# Reshaping a nanobody against a Caballeronia arvi reductase domain protein

The starting design was a nanobody (VHH) modelled against a reductase C-terminal domain-containing protein from Caballeronia arvi. Every structure and outcome described here was computed rather than measured.

Target sequence: MAGIPRAGDAVFARTSPEDSGATVLHVRGDLLVGVETINRPRNFLLARTAINRGQRLDVDLFGQGAQPLNAALL

Starting design: QVQLQESGGGLVQAGGSLRLSCAASGSDRPLEAMGWYRQAPGKQRELVAHSKKDGTTYYADSVKGRFTISRDNAKNTVYLQMNSLKPEDTAVYYCNAFELTASRRLEKYWGQGTQVTVSS

Structure prediction before any mutation:
Amino acid sequence: MAGIPRAGDAVFARTSPEDSGATVLHVRGDLLVGVETINRPRNFLLARTAINRGQRLDVDLFGQGAQPLNAALL
Amino acid sequence: QVQLQESGGGLVQAGGSLRLSCAASGSDRPLEAMGWYRQAPGKQRELVAHSKKDGTTYYADSVKGRFTISRDNAKNTVYLQMNSLKPEDTAVYYCNAFELTASRRLEKYWGQGTQVTVSS
Repeated sequence: MAGIPRAGDAVFARTSPEDSGATVLHVRGDLLVGVETINRPRNFLLARTAINRGQRLDVDLFGQGAQPLNAALL
Repeated sequence: QVQLQESGGGLVQAGGSLRLSCAASGSDRPLEAMGWYRQAPGKQRELVAHSKKDGTTYYADSVKGRFTISRDNAKNTVYLQMNSLKPEDTAVYYCNAFELTASRRLEKYWGQGTQVTVSS
């Protein structure tokens, strides 16, 4: 877990049954404010950096499910 | 309102190069990100490249090493240098941009598109 999510933040989740991987993003407006991962260390590092820098997320792109996290980080 | 105008498309032989430009107008703030999508006939629009707010970039795997995105913040203009073009790069290329408004909301904008055709 990185970041400080709050009640009311939007949650976007991806799971991969093949390797039990998961990435959960917490978004306030467009701002990435939290991340939780299972078996996804690259996504964790990317999201932690994005949270620390105050980066915003293209939620429509991430929500489509096919694009890597780095593609949706602005 | 932000308006995006693409230019630089055209017909080119495989192995050739093109440089796309996209100028943004109508914003008094730096844009958060600018980038390029493309859409081939019968396919979904796909992200090609982004130039992010912090100056870092993203490229789709299909274009890495061949395409280079660059940005001139003083002109609010983004460029896509496309080298070693292949027929599968044939598509309408769309500029996109994000503006953070005074109310701190992201607004997403699209250009009208420019056709790139790569002949074999």

Residues are numbered sequentially along each chain, not by an antibody scheme. The binder's CDR2 lay along the target's C-terminal stretch, from Pro68 to Leu74, with binder His50 and Lys52 hydrogen bonding to its backbone. Framework Leu47 rested on target Ala71, while CDR1 reached target Leu74. CDR3 covered a charged patch formed by target Asp30, Arg56 and Asp58.

## Trial 1: F98W

In CDR3, Phe98 lay against target Asp58 and Leu74. The predicted verdict on F98W was an equivalent binder, so the starting design remained the incumbent, the best so far. Tryptophan still touched target Leu74 and hydrogen bonded to target Asp58. Other contacts shifted, and losses such as that between binder Ala33 and target Leu74 may have offset the gains.

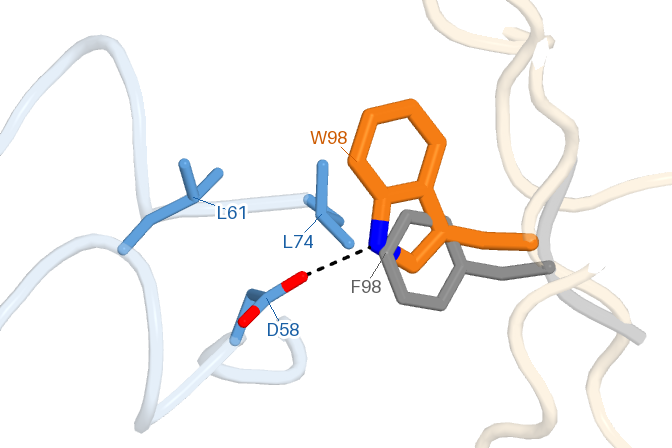
F98W near target Asp58, Leu61 and Leu74, with the old side chain gray, the new one orange and target residues blue. Here and below, any dashes link polar atoms that lie close in one sampled model; the description keeps to bonds found in a majority of the models.

## Trial 2: A33D

This trial examined A33D in CDR1, where alanine touched target Leu74. Predicted binding was greatly diminished, and the variant could not be placed with confidence. A carboxylate pressed against leucine would probably shed water without gaining a polar partner.

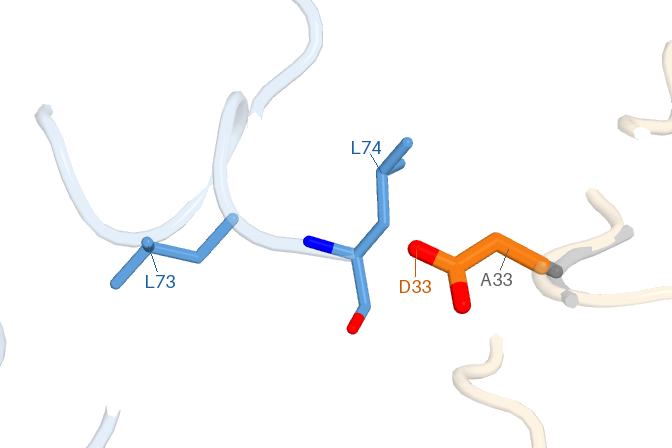
A33D beside target Leu73 and Leu74.

## Trial 3: L106Y

Leu106 in CDR3 nestled against target Asp30 and Arg56, and its backbone hydrogen bonded to that aspartate. In silico, the L106Y variant's affinity declined steeply relative to the incumbent. No reliable pose emerged, perhaps because the site could not accommodate a long, rigid ring.

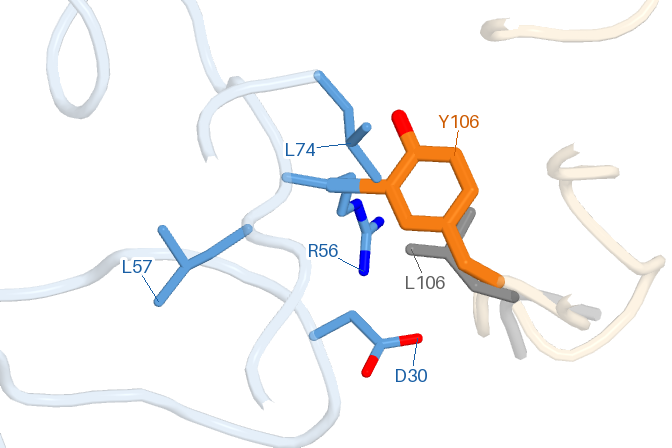
L106Y with target Asp30, Arg56, Leu57 and Leu74.

## Trial 4: Y58L

In CDR2, Tyr58 spread over target Pro68, Asn70 and Ala71. Carrying Y58L, the binder formed a far weaker predicted interaction than the incumbent, and its placement became uncertain. Leucine offers neither a flat face nor a polar group, which may matter on this partly polar surface.

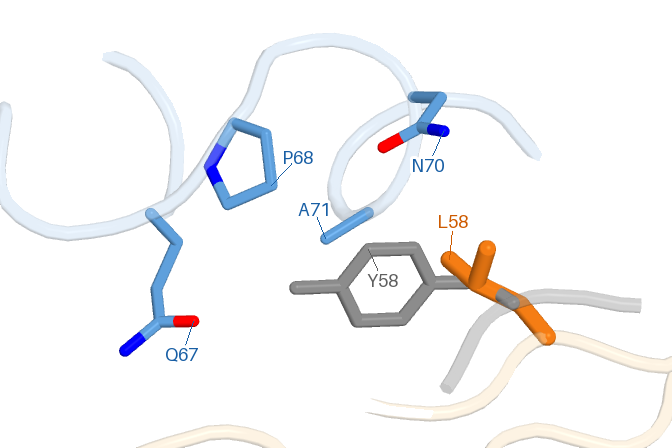
Y58L with target Gln67, Pro68, Asn70 and Ala71.

## Trial 5: K108S

Lys108 in CDR3 formed a salt bridge with target Asp58. K108S yielded a much looser binder in the prediction, with no dependable pose. Serine is short and neutral, so losing the charge pair was the likely cause.

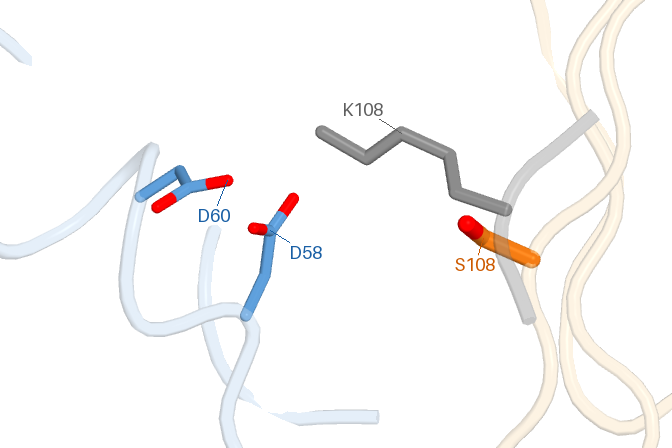
K108S near target Asp58 and Asp60.

## Trial 6: D54Y and Y58I

These substitutions replaced binder Asp54, which paired with target Arg53, and binder Tyr58, which covered target Pro68, Asn70 and Ala71. The computed verdict was a severely impaired binder. Its pose was too uncertain to interpret, and the lost charge, the purely aliphatic isoleucine or both could have been responsible.

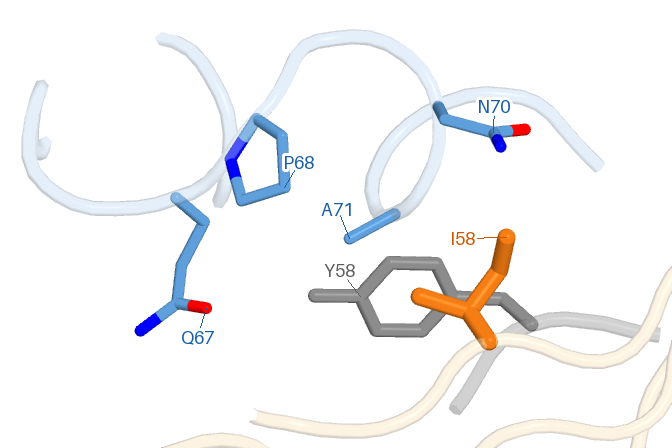
Y58I with target Gln67, Pro68, Asn70 and Ala71.

## Trial 7: Y58N

Here a small amide replaced the binder's ring over target Pro68, Asn70 and Ala71. Predicted binding was essentially unaffected by Y58N, and the incumbent stayed. Asparagine touched only target Ala71, while binder Leu47 moved to target Gln67 and binder Leu106 reached target Leu74. The contrast with Y58L suggested that a neutral polar group mattered more here than bulk.

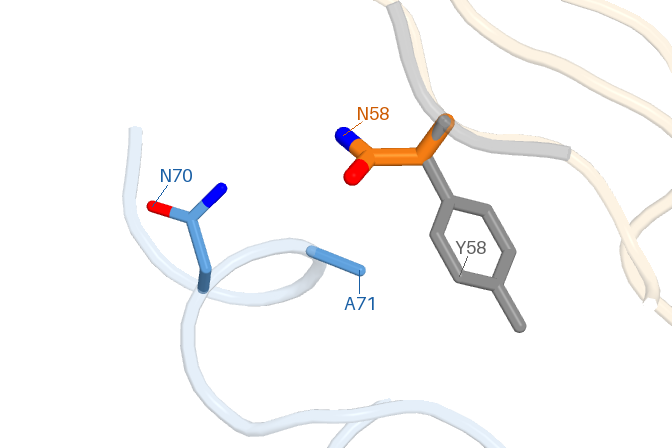
Y58N with target Asn70 and Ala71, the old binder laid onto the new pose.

## Trial 8: T56D

Thr56 in CDR2 had no consistent contact with the target. In silico, the T56D variant's affinity improved over the incumbent, and the substitution was carried forward. The aspartate formed a salt bridge with target Arg53, a plausible source of the gain. Binder Lys108 also picked up target Asp60, although binder Lys53 drew near the similarly charged target Arg56.

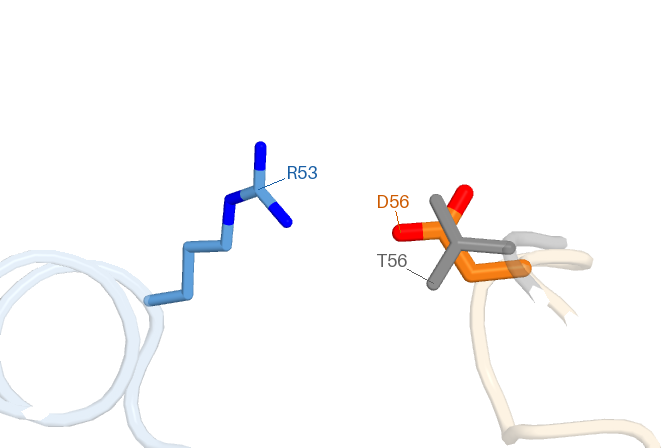
T56D beside target Arg53.

## Trial 9: Y58W

Binder Tyr58 still rested on target Pro68, Asn70 and Ala71. With Y58W, the modelled interaction roughly matched the incumbent's, and the substitution was not kept. Tryptophan covered the same residues, while binder Lys108 lost its bridge to target Asp60. The larger ring apparently fitted without adding much.

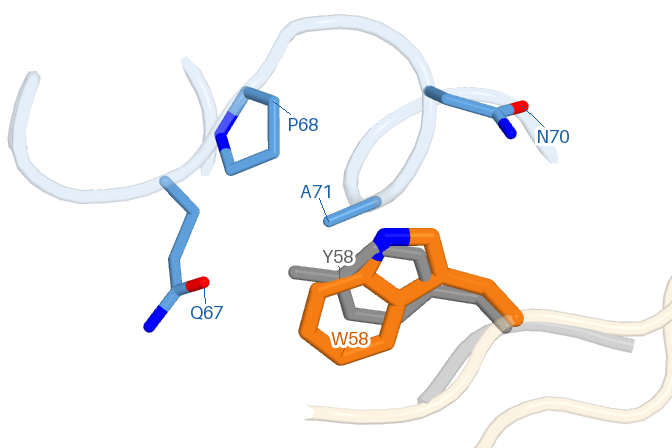
Y58W with target Gln67, Pro68, Asn70 and Ala71.

## Trial 10: P30V

Pro30 in CDR1 made no lasting contact with the target. P30V yielded a binder predicted to be looser. Valine did not engage the target either, but binder Lys52 lost its hydrogen bonds to target Asn70, even as binder Lys53 moved clear of target Arg56. Proline restricts the backbone and may have helped hold the neighbouring loops in position.

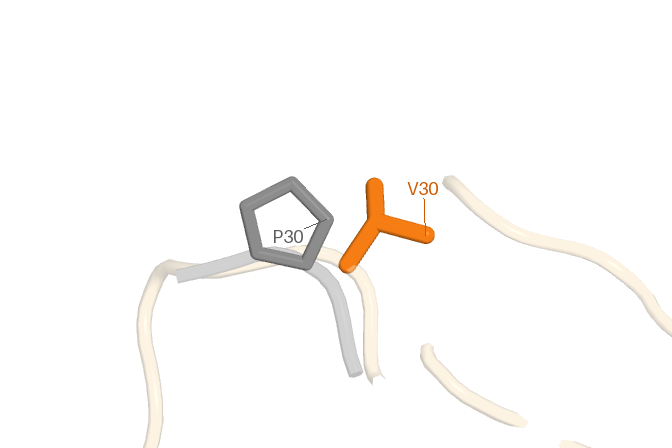
P30V, with no target residue near enough to draw.

## Trial 11: E107K

E107K reversed the charge of CDR3's Glu107, which had no regular partner on the target. The predicted verdict was an improved binder, and it became the incumbent, retaining T56D. Lysine found no steady partner either, so contacts did not explain the gain. Longer-range attraction to the target's aspartates was one possibility.

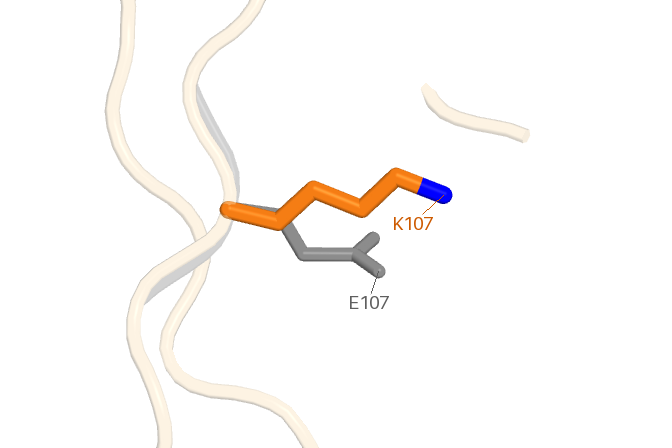
E107K, with no target residue near enough to draw.

## Trial 12: Y58R and L100Q

This trial changed binder Tyr58, over target Pro68, Asn70 and Ala71, together with CDR3's Leu100, which leaned on target Arg56. Predicted binding was sharply diminished, leaving no trustworthy pose. Either the new positive charge or the loss of leucine's nonpolar packing could have hurt, and the trial did not separate them.

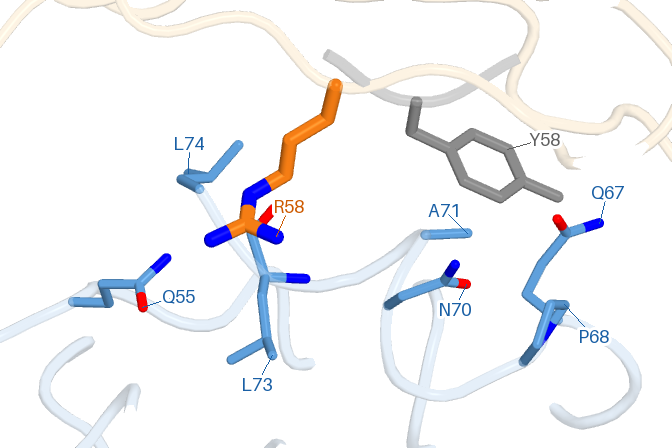
Y58R with target residues including Gln67, Pro68, Asn70 and Ala71.

## Trial 13: Y58W

Y58W was applied with E107K now present, again replacing the tyrosine that lay on target Pro68, Asn70 and Ala71. Computed affinity was on par with the incumbent, which stayed. The contacts were unchanged, suggesting that either ring could do the same job.

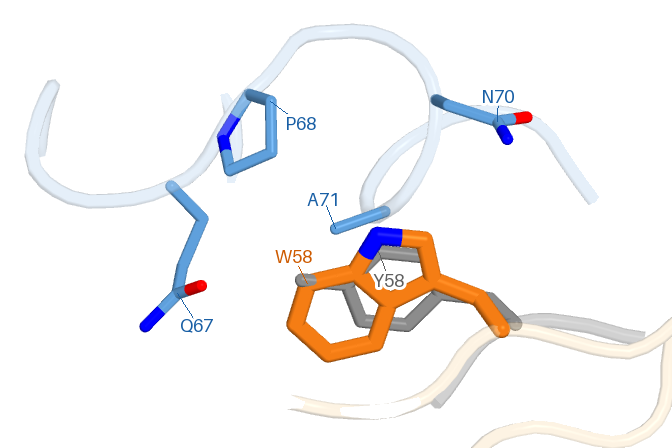
Y58W beside target Gln67, Pro68, Asn70 and Ala71.

## Trial 14: A33V and Y58W

Binder Ala33 touched target Leu74, and binder Tyr58 covered target Pro68, Asn70 and Ala71. Carrying A33V and Y58W, the binder formed a stronger predicted interaction than the incumbent, and both substitutions were kept.

Both new side chains preserved the earlier packing, and tryptophan added a hydrogen bond to target Asn70. The framework engaged further, with binder Gln44 and Arg45 meeting target Gln64 and binder Leu47 meeting target Leu61. Binder His50 and Lys52 lost hydrogen bonds to target Ala71 and Asn70, respectively. Since Y58W alone had been neutral on the same incumbent, valine probably made the difference, by itself or together with tryptophan, perhaps by better filling the space beside target Leu74.

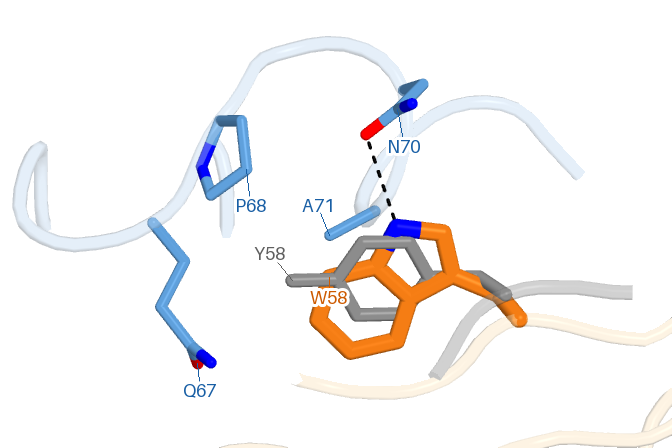
Y58W facing target Gln67, Pro68, Asn70 and Ala71.

## Trial 15: W58F

Binder Trp58 covered target Pro68, Asn70 and Ala71 and hydrogen bonded to the asparagine. W58F yielded a looser binder in the prediction. Phenylalanine kept the packing and reached target Gln67, but its ring could not supply that hydrogen bond. Binder Leu47 also lost its hold on target Gln67 and Ala71. The result again suggested a preference for a neutral polar group.

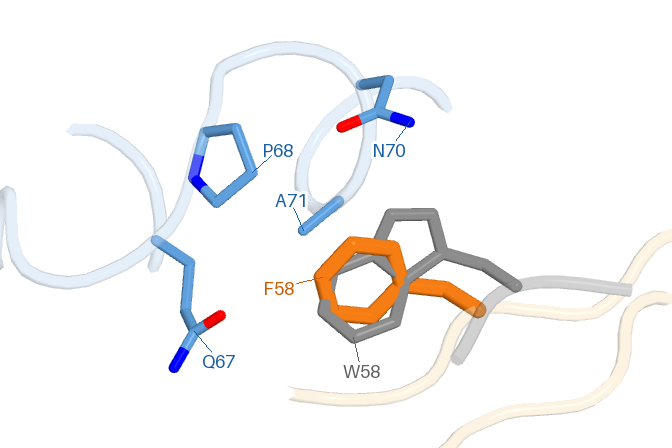
W58F with target Gln67, Pro68, Asn70 and Ala71.

## Trial 16: H50N and L106I

Binder His50 now only grazed target Ala71, Leu73 and Leu74, while binder Leu106 retained its packing against target Asp30 and Arg56 and its backbone hydrogen bond. The computed verdict on H50N with L106I was a heavily impaired binder, which could not be placed reliably. Isoleucine branches next to the backbone and might have disturbed that bond, but the loss of histidine could also have been responsible.

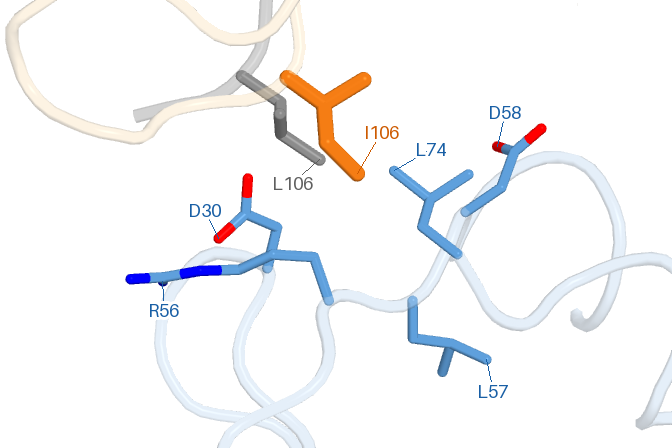
L106I with target Asp30, Arg56, Leu57, Asp58 and Leu74.

## The resulting design

The best design came from trial 14 and carried A33V, T56D, Y58W and E107K. Its predicted binding was far better than that of the start, and its interface was modelled with moderate confidence.

Final design: QVQLQESGGGLVQAGGSLRLSCAASGSDRPLEVMGWYRQAPGKQRELVAHSKKDGDTWYADSVKGRFTISRDNAKNTVYLQMNSLKPEDTAVYYCNAFELTASRRLKKYWGQGTQVTVSS

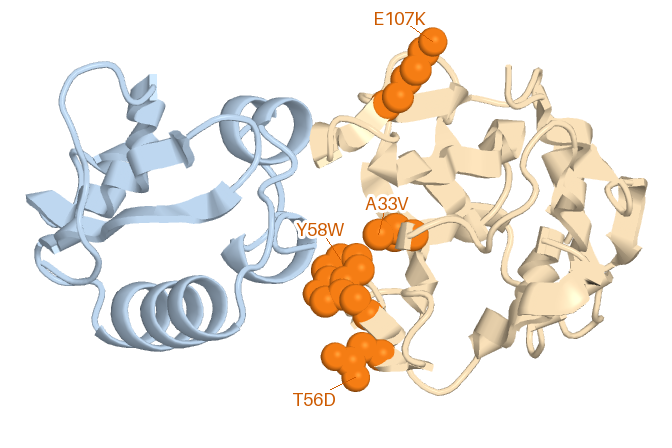
The final complex, with the target pale blue, the binder pale orange and side chains that differ from the start as orange spheres.

## What this target wants

Along the target's C-terminal stretch, the predictions favored a compact nonpolar residue at binder position 33 and an aromatic one at 98, both against target Leu74. Over target Pro68, Asn70 and Ala71, they favored an uncharged side chain capable of hydrogen bonding at binder position 58. Tyrosine, asparagine and tryptophan all served, and tryptophan paired with binder Val33 did best.

On the charged patch, they favored keeping binder Leu106 against target Asp30 and Arg56, and binder Lys108 opposite target Asp58 and Asp60. Binder Asp56 and Lys107 also helped, although neither was among the final design's steady contacts.

The predictions argued against aspartate at binder position 33, a purely hydrocarbon side chain at 58, tyrosine at 106, valine in place of Pro30 and removal of the charge at 108. D54Y, Y58I, Y58R, L100Q, H50N and L106I fared badly but were tried only in pairs, so their individual effects remained unresolved.